Substitutions in a nanobody against a Yersinia 3'-5' exonuclease

The target is a 3'-5' exonuclease from Yersinia, possibly one domain of it: MNNLMIDIETLSQQQNAAIATIAAAFFDPTSGEVGAKFYARLDWEEDIKKGGHFSPNTIKWWLRQSSEARAEIVTDNNEHTCVALTDFYDFIIKHKPENFPLYVWAKSPSFDLAIIREAFVRYSISTAVVWKYWDERDVRTVEAIGKMLGILPRAKAKPTHHAMNDVHDQILAVSSVITRINSEFNLPPFGYEEETK

The starting nanobody, numbered sequentially along its chain, is: QVQLQESGGGLVQAGGSLRLSCAASGNTSNINIMGWYRQAPGKEREFVAGISGSDTYYADSVKGRFTISRDNAKNTVYLQMNSLKPEDTAVYYCAARNYETGDKYWGQGTQVTVSS

Computed backbone of the complex, before any changes:
């Protein structure tokens, strides 16, 4: 699998936001199959001390969320941020294909992926980019196409603000659109059948 | 389910050294991070050192004095503590994290006491 879906929860909307959770899963967009998964709860108090940003608007937004959502980001079951970011880097390296580009998906890359890149810089983690910026993929663009084509519903259930649930929902949305487009263009299933000779 | 067992704690004079060990057992297939935390009486548990793959991390208070290492064949992590100070006196806890679920596992702790 060479597609990775990423979702984060943060304490700010700025590019240097402190990160509260990271969720990721490898997937096949042509089938919706989910592969290796990663989930981390981060010690964002330590991240703020290291230069992660938090904003009053985002804090007020979290205070209005459910007890379950708040408990996921205010917990002793968390990890020191530099260790967790290194573990995330190692997870990607371990599971990415050697001979294919890694495509990285987020809703949106300009938020989730930009914040992760800034965090890698902040913690001096190897910046050998595990993916190229042109290999970034936007869930929002695919969802917009899917709604336009009537493949996806226009109304959605509200997110639970658990990053792994959002990863699964985003995989489902992307794979539903891609599978339907492949069907409409009469493309073979993943792989091919030999031609009748 | 992961079980962690620490060993190597004890009493040592200031300037001395100790080596802590932590053996992981059970389902360790999704364990990549292991590390050490410590808690002095009346204080919050604090991060000491962590290892993810071959990469190591240290709290500022222990950099240059402590070294974390790992034996993957034995599922064991070590903390070599040199130039010990009375401020290093604490219960030291081993920790491991399942990278798929985010769940964190803790050992029972081992006492380190540094006398002046």
């Amino acid at each position: 699998m060479n597609n990775l879906m990423i979702d984060i929860e943060t304490l700010s909307q700025q590019q240097n936001a402190a990160i509260a959770t990271i969720a990721a899963a490898f997937f096949d967009p042509t089938s919706g199959e989910v592969g290796a998964k990663f989930y981390a709860r981060l010690d964002w108090e330590e991240d703020i001390k290291k230069g992660g940003h938090f904003s009053p608007n985002t804090i007020k937004w979290w205070l209005r969320q459910s007890s379950e959502a708040r408990a996921e980001i205010v917990t002793d079951n968390n990890e020191h941020t530099c260790v967790a970011l290194t573990d995330f880097y190692d997870f990607i390296i371990k599971h990415k294909p050697e001979n294919f580009p890694l495509y990285v998906w987020a809703k949106s890359p300009s938020f989730d992926l930009a914040i992760i890149r800034e965090a890698f810089v902040r913690y001096s983690i190897s910046t050998a980019v595990v993916w190229k910026y042109w290999d970034e993929r936007d869930v929002r663009t695919v969802e917009a196409i899917g709604k336009m084509l009537g493949i996806l519903p226009r109304a959605k259930a509200k997110p639970t603000h658990h990053a792994m649930n959002d990863v699964h929902d985003q995989i489902l949305a992307v794979s539903s659109v891609i599978t339907r487009i492949n069907s409409e263009f009469n493309l073979p299933p993943f792989g091919y059948e030999e031609e009748t000779k | 389910q992961v079980q962690l067992q620490e060993s190597g704690g004890g009493l040592v004079q200031a300037g001395g050294s100790l080596r802590l060990s932590c053996a992981a057992s059970g389902n360790t297939s999704n364990i990549n991070i292991m590390g050490w935390y410590r808690q002095a009486p009346g204080k919050e548990r604090e991060f000491v050192a962590g290892i993810s793959g071959s990469d190591t991390y240290y709290a500022d208070s222990v950099k240059g004095r402590f070294t974390i290492s790992r034996d993957n064949a034995k599922n064991t992590v070590y903390l070599q503590m040199n130039s010990l100070k009375p401020e290093d006196t604490a219960v030291y806890y081993c920790a491991a994290r399942n990278y798929e679920t985010g769940d964190k596992y803790w050992g029972q702790g081992t006492q380190v006491t540094v006398s002046s």

All structures and binding outcomes here are computational predictions, not measurements.

The first step makes S52G and Y57F in the nanobody's CDR2, and the pair is expected to enhance affinity. G52 gives up serine's hydrogen bonds to target D87 and D90. F57 loses tyrosine's hydrogen bond to target T86 but still rests against C82, V83 and T86. These hydroxyls appear dispensable, though neither substitution can be credited alone. This design becomes the current lead.

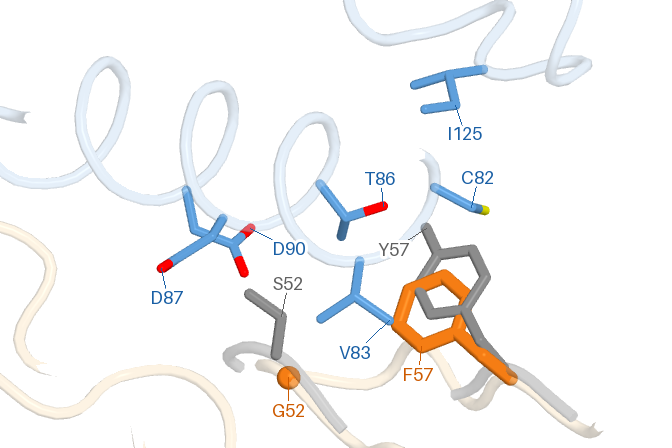
S52G and Y57F near target C82, V83, T86, D87 and D90, with old side chains gray, new ones orange and target residues blue. Here and below, any dashes link polar atoms that lie close in one sampled model; the text follows the consensus of the predictions, so the two can differ.

Next come G52L and, in CDR3, Y99K, which together fall far behind in the prediction. L52 gains contact with target T86 and D87. Y99, however, lay against target F38, F91 and H95 and formed a backbone hydrogen bond with Y39. Lysine loses all of this and puts a positive charge near target K94, a plausible source of the damage. Neither substitution is kept.

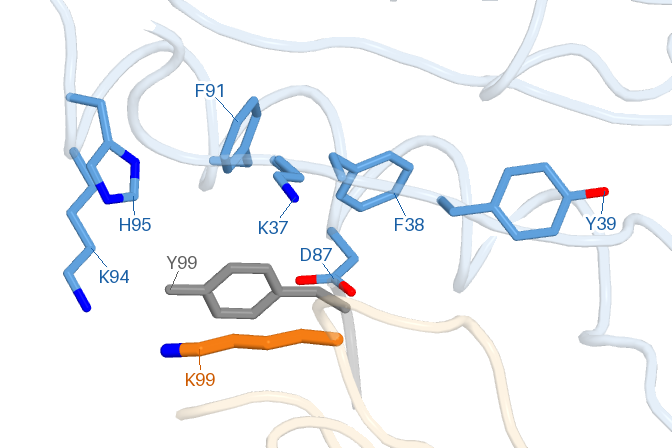
Y99K with target F38, Y39, F91, K94 and H95.

Combining R97L and G102A in CDR3 is expected to reduce affinity sharply. In the current lead, R97 forms a salt bridge with target D87, hydrogen bonds to the Y39 backbone and touches F38, A40 and E79. G102 uses its backbone to bond with target Y39 and R41. The variant cannot be placed reliably on the target, so its contacts offer no explanation, and it is dropped.

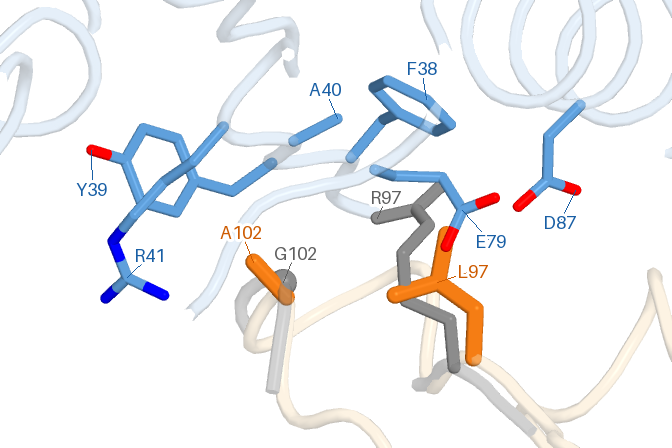
R97L and G102A with target F38, Y39, A40, R41, E79 and D87.

R97I, made alone, comes out far behind in the prediction. Isoleucine retains only the contact with target E79, losing the bonds to D87 and Y39, and nanobody I33 slips away from target V83 and D87. Position 97 seems to need a hydrogen bond donor that can reach these partners, so arginine stays.

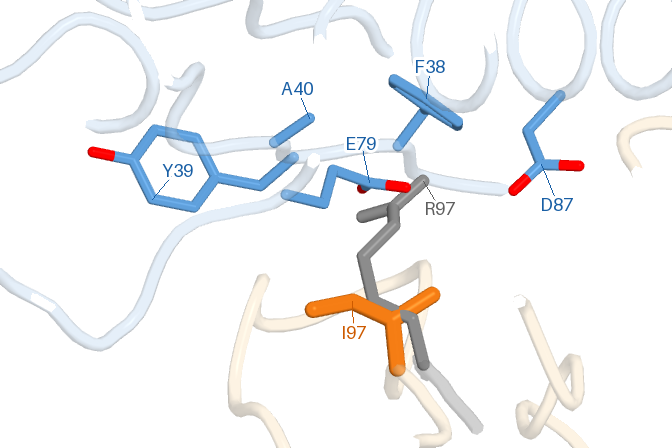
R97I with target F38, Y39, A40, E79 and D87.

The CDR3 substitution T101W is expected to reduce affinity. Threonine only grazes target Y39 and R41, and the much larger tryptophan adds just a glancing contact with K37. Nanobody N32 even gains a hydrogen bond to target D90, so the contacts do not explain the loss. T101 is retained.

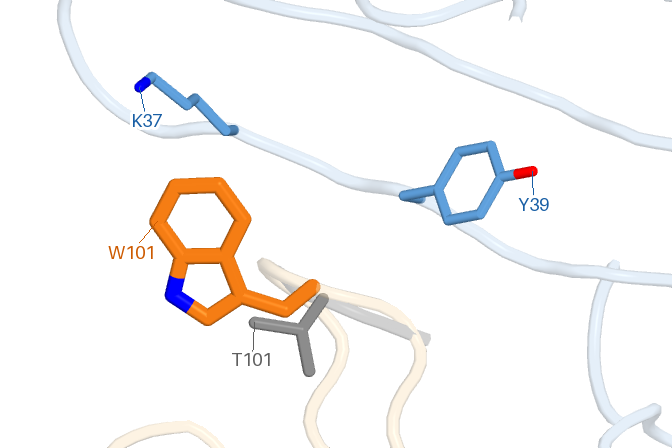
T101W beside target K37 and Y39.

With Y99L, the design comes out behind the current lead in the prediction. Leucine preserves the backbone bond to target Y39 and touches D87, but leaves F38, F91 and H95. Being hydrophobic is apparently not enough here: this aromatic patch seems to suit the reach and flat face of a ring. Tyrosine remains.

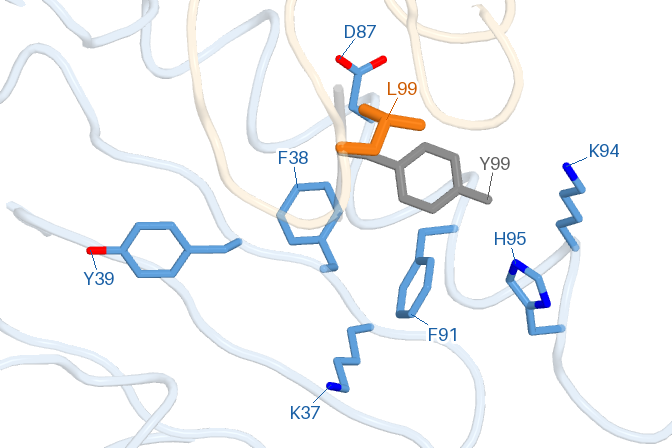
Y99L with target F38, Y39, D87, F91 and H95.

The next step pairs I33R in CDR1 with R97Q, and a large reduction in affinity is expected. R33 lies against target V83, T86 and D87 and gains a salt bridge to D90. Q97, like isoleucine earlier, touches only target E79. Although glutamine can donate hydrogen bonds, it makes neither of arginine's links here, and the new salt bridge probably cannot compensate. Both substitutions are discarded.

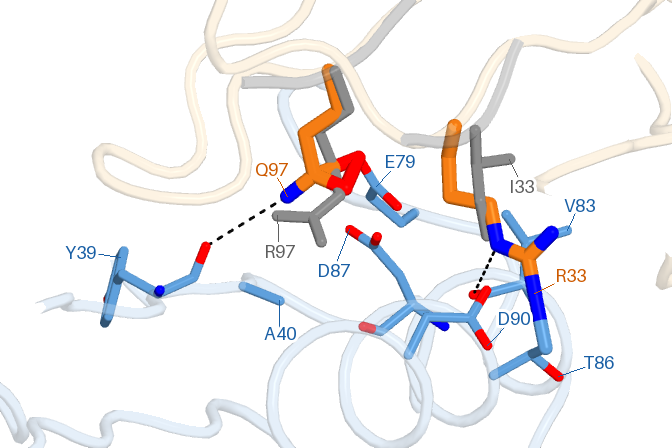
I33R and R97Q with target Y39, E79, V83, T86, D87 and D90.

S29I in CDR1, together with Y99D, lands far behind in the prediction. S29 only brushes target K94, and isoleucine finds no lasting partner. D99 holds on to target F38 and the Y39 backbone, but loses F91 and H95 and brings a negative charge close to D87. Lost ring contacts and repulsion are the likelier causes, and the current lead stands.

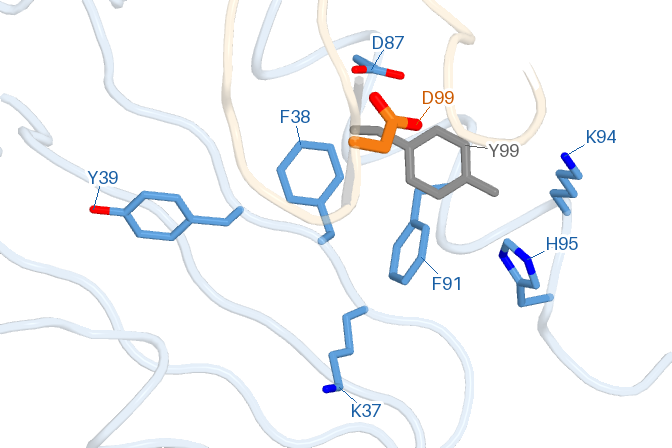
Y99D with target F38, Y39, D87, F91 and H95.

Making F57L in CDR2 and E100Y in CDR3 is expected to reduce affinity greatly. In the current lead, F57 covers target C82, V83 and T86, while E100 rests against target K37. No dependable binding arrangement emerges for the variant, which leaves the cause open. Neither substitution is carried forward.

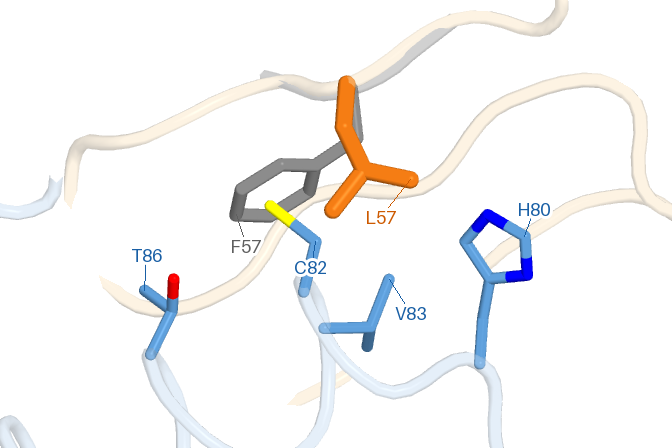
F57L, with the variant laid onto the earlier design's pose, near target H80, C82, V83 and T86.

Three CDR3 substitutions, Y99L, T101I and K104S, together come out behind in the prediction. L99 again loses the target's aromatic patch, and I101 is as peripheral as threonine was. S104 gains a side-chain hydrogen bond to target N77 but gives up lysine's salt bridge to E79. Since Y99L is unfavorable by itself, this step says little about the other two. All three are set aside.

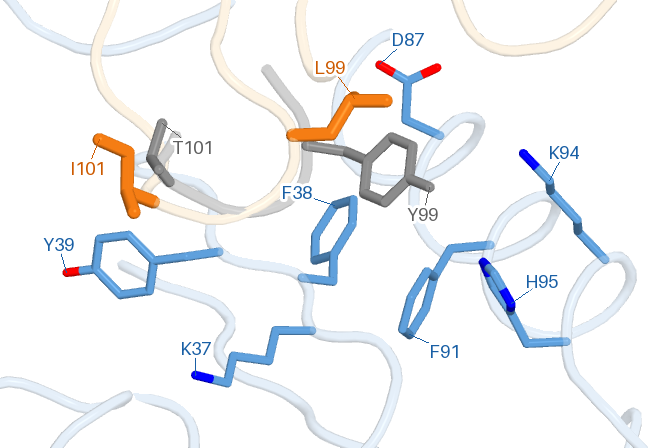
Y99L and T101I with target K37, F38, Y39, F91 and H95.

I33S in CDR1 is expected to enhance affinity. Isoleucine pressed against target V83 and the charged D87, whereas serine hydrogen bonds to D87 through both its side chain and its backbone. Nanobody N32 and the G53 backbone also gain bonds to target D90, and nanobody D55 no longer sits close to that like charge. A small polar residue seems a better match for this acidic stretch of helix. The variant becomes the current lead.

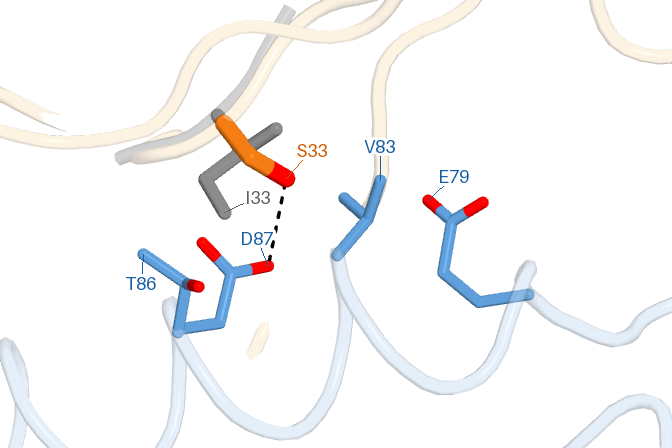
I33S with target E79, V83, T86 and D87.

N32S in CDR1 with F57W puts the design far behind in the prediction. N32 bonds to both target D87 and D90, while the shorter serine reaches only D87. W57 touches the same target residues as phenylalanine, C82, V83 and T86, so its bulk brings no new partner. The lost bond or a poorer ring fit could be responsible, and neither substitution is kept.

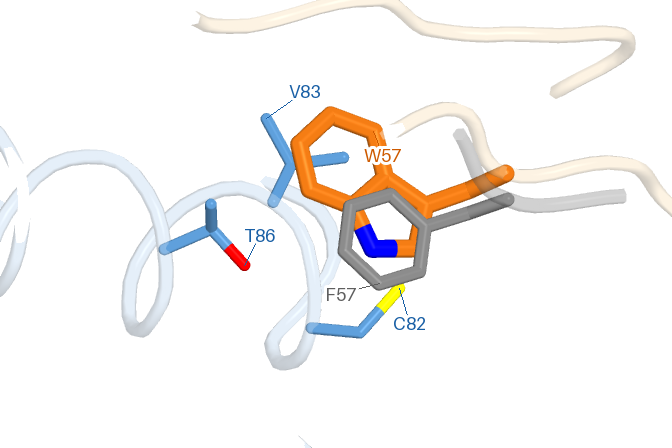
F57W against target C82, V83 and T86.

N98D in CDR3 is expected to leave affinity about unchanged. Asparagine and aspartate both make only marginal contact with target Y39, so the added charge probably has little to act on. The current lead keeps N98.

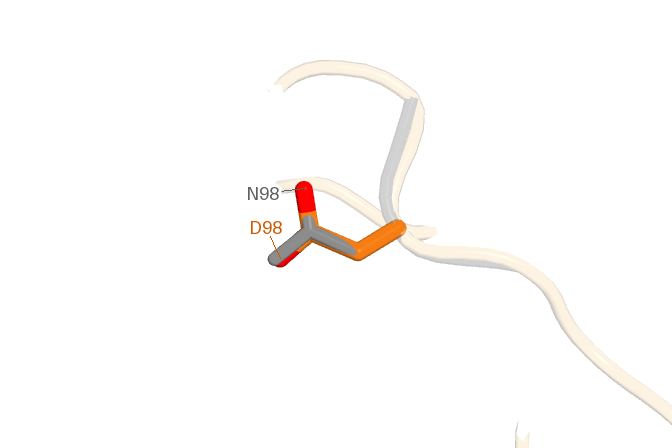
N98D, with no target residue close enough to be drawn.

The combination of G52A, R97H and N98D comes out ahead in the prediction. Alanine's methyl group settles against target T86. H97 replaces the salt bridge to target D87 with a hydrogen bond, keeps the bond to the Y39 backbone and lies against F38, A40 and E79. It thus preserves the two links that isoleucine and glutamine lost. Nanobody W106 gains a bond to target N77, though some hydrogen bonds elsewhere disappear. N98D made little difference alone, which suggests that the gain comes from position 52, 97 or both. All three enter the current lead.

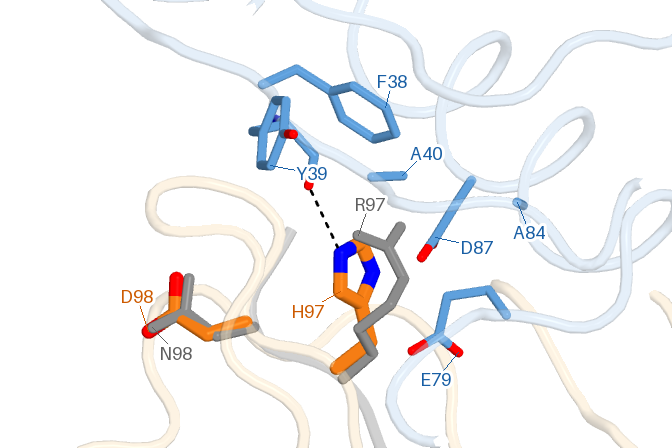
R97H and N98D with target F38, Y39, A40, E79 and D87.

G102S and D103L, side by side in CDR3, are expected to reduce affinity. S102 keeps the backbone bond to target R41, adds a side-chain bond to it and touches Y39, while L103 loses aspartate's faint contact with R41. Meanwhile, nanobody H97 loses target F38 and D87, and Y99 loses target H95. The local gains may come at the cost of shifting the loop, and the pair is dropped.

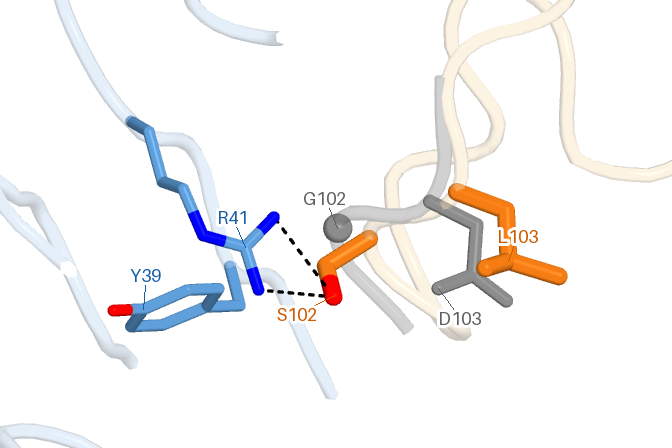
G102S and D103L beside target Y39 and R41.

On its own, G102L falls far behind in the prediction. Leucine leans on target Y39 but loses the backbone bond to R41, and nanobody H97 and Y99 lose the same contacts as in the previous step. Every design with a side chain at 102 fares worse, suggesting that glycine lets CDR3 sit close against the target strand. G102 stays.

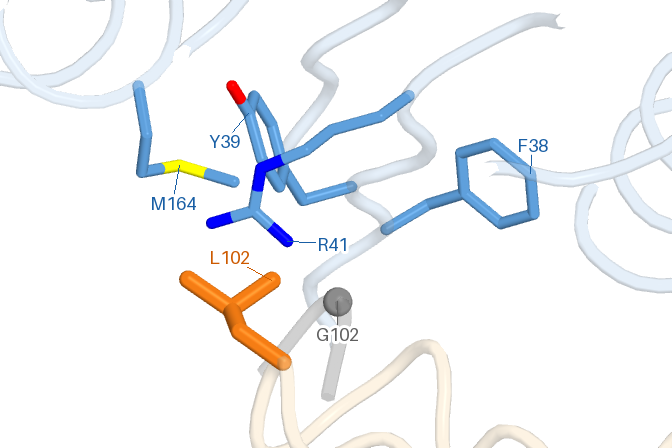
G102L with target F38, Y39, R41 and M164.

The best design overall carries I33S, S52A, Y57F, R97H and N98D. It comes out far ahead of the starting nanobody in the prediction, with a confidently modelled interface. Its sequence is: QVQLQESGGGLVQAGGSLRLSCAASGNTSNINSMGWYRQAPGKEREFVAGIAGSDTFYADSVKGRFTISRDNAKNTVYLQMNSLKPEDTAVYYCAAHDYETGDKYWGQGTQVTVSS

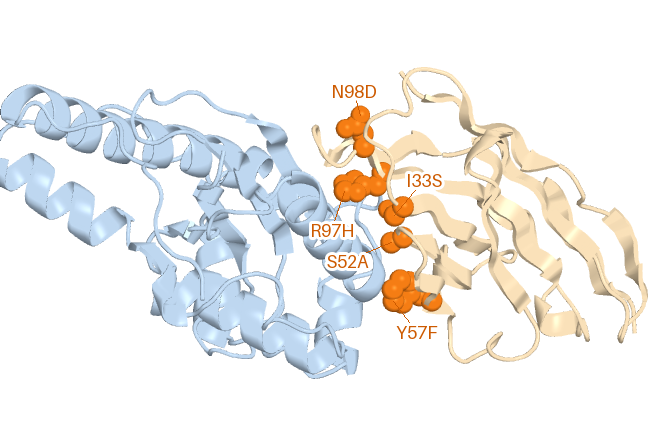
The final complex, with the target pale blue, the nanobody pale orange and the side chains that differ from the start as orange spheres.

Against this target, the predictions favor polar partners for the helix residues D87 and D90, supplied by nanobody N32 and a small S33. Position 97 does best with histidine or arginine, which link target D87 to the Y39 backbone. The neighboring target surface of C82, V83 and T86 suits phenylalanine at 57 and a small residue at 52, with framework F47 covering target H80 and V83. Target F38, F91 and H95 favor the ring of Y99, and glycine is preferred at 102, beside the strand carrying Y39 and R41. Nanobody K104 supplies a positive partner for target E79, although its contribution is never isolated.

The predictions argue against side chains at 97 that miss its two polar links, aliphatic or charged replacements at 99, and added bulk at 101 or 102. New contacts tend not to pay when they displace the ones CDR3 already makes.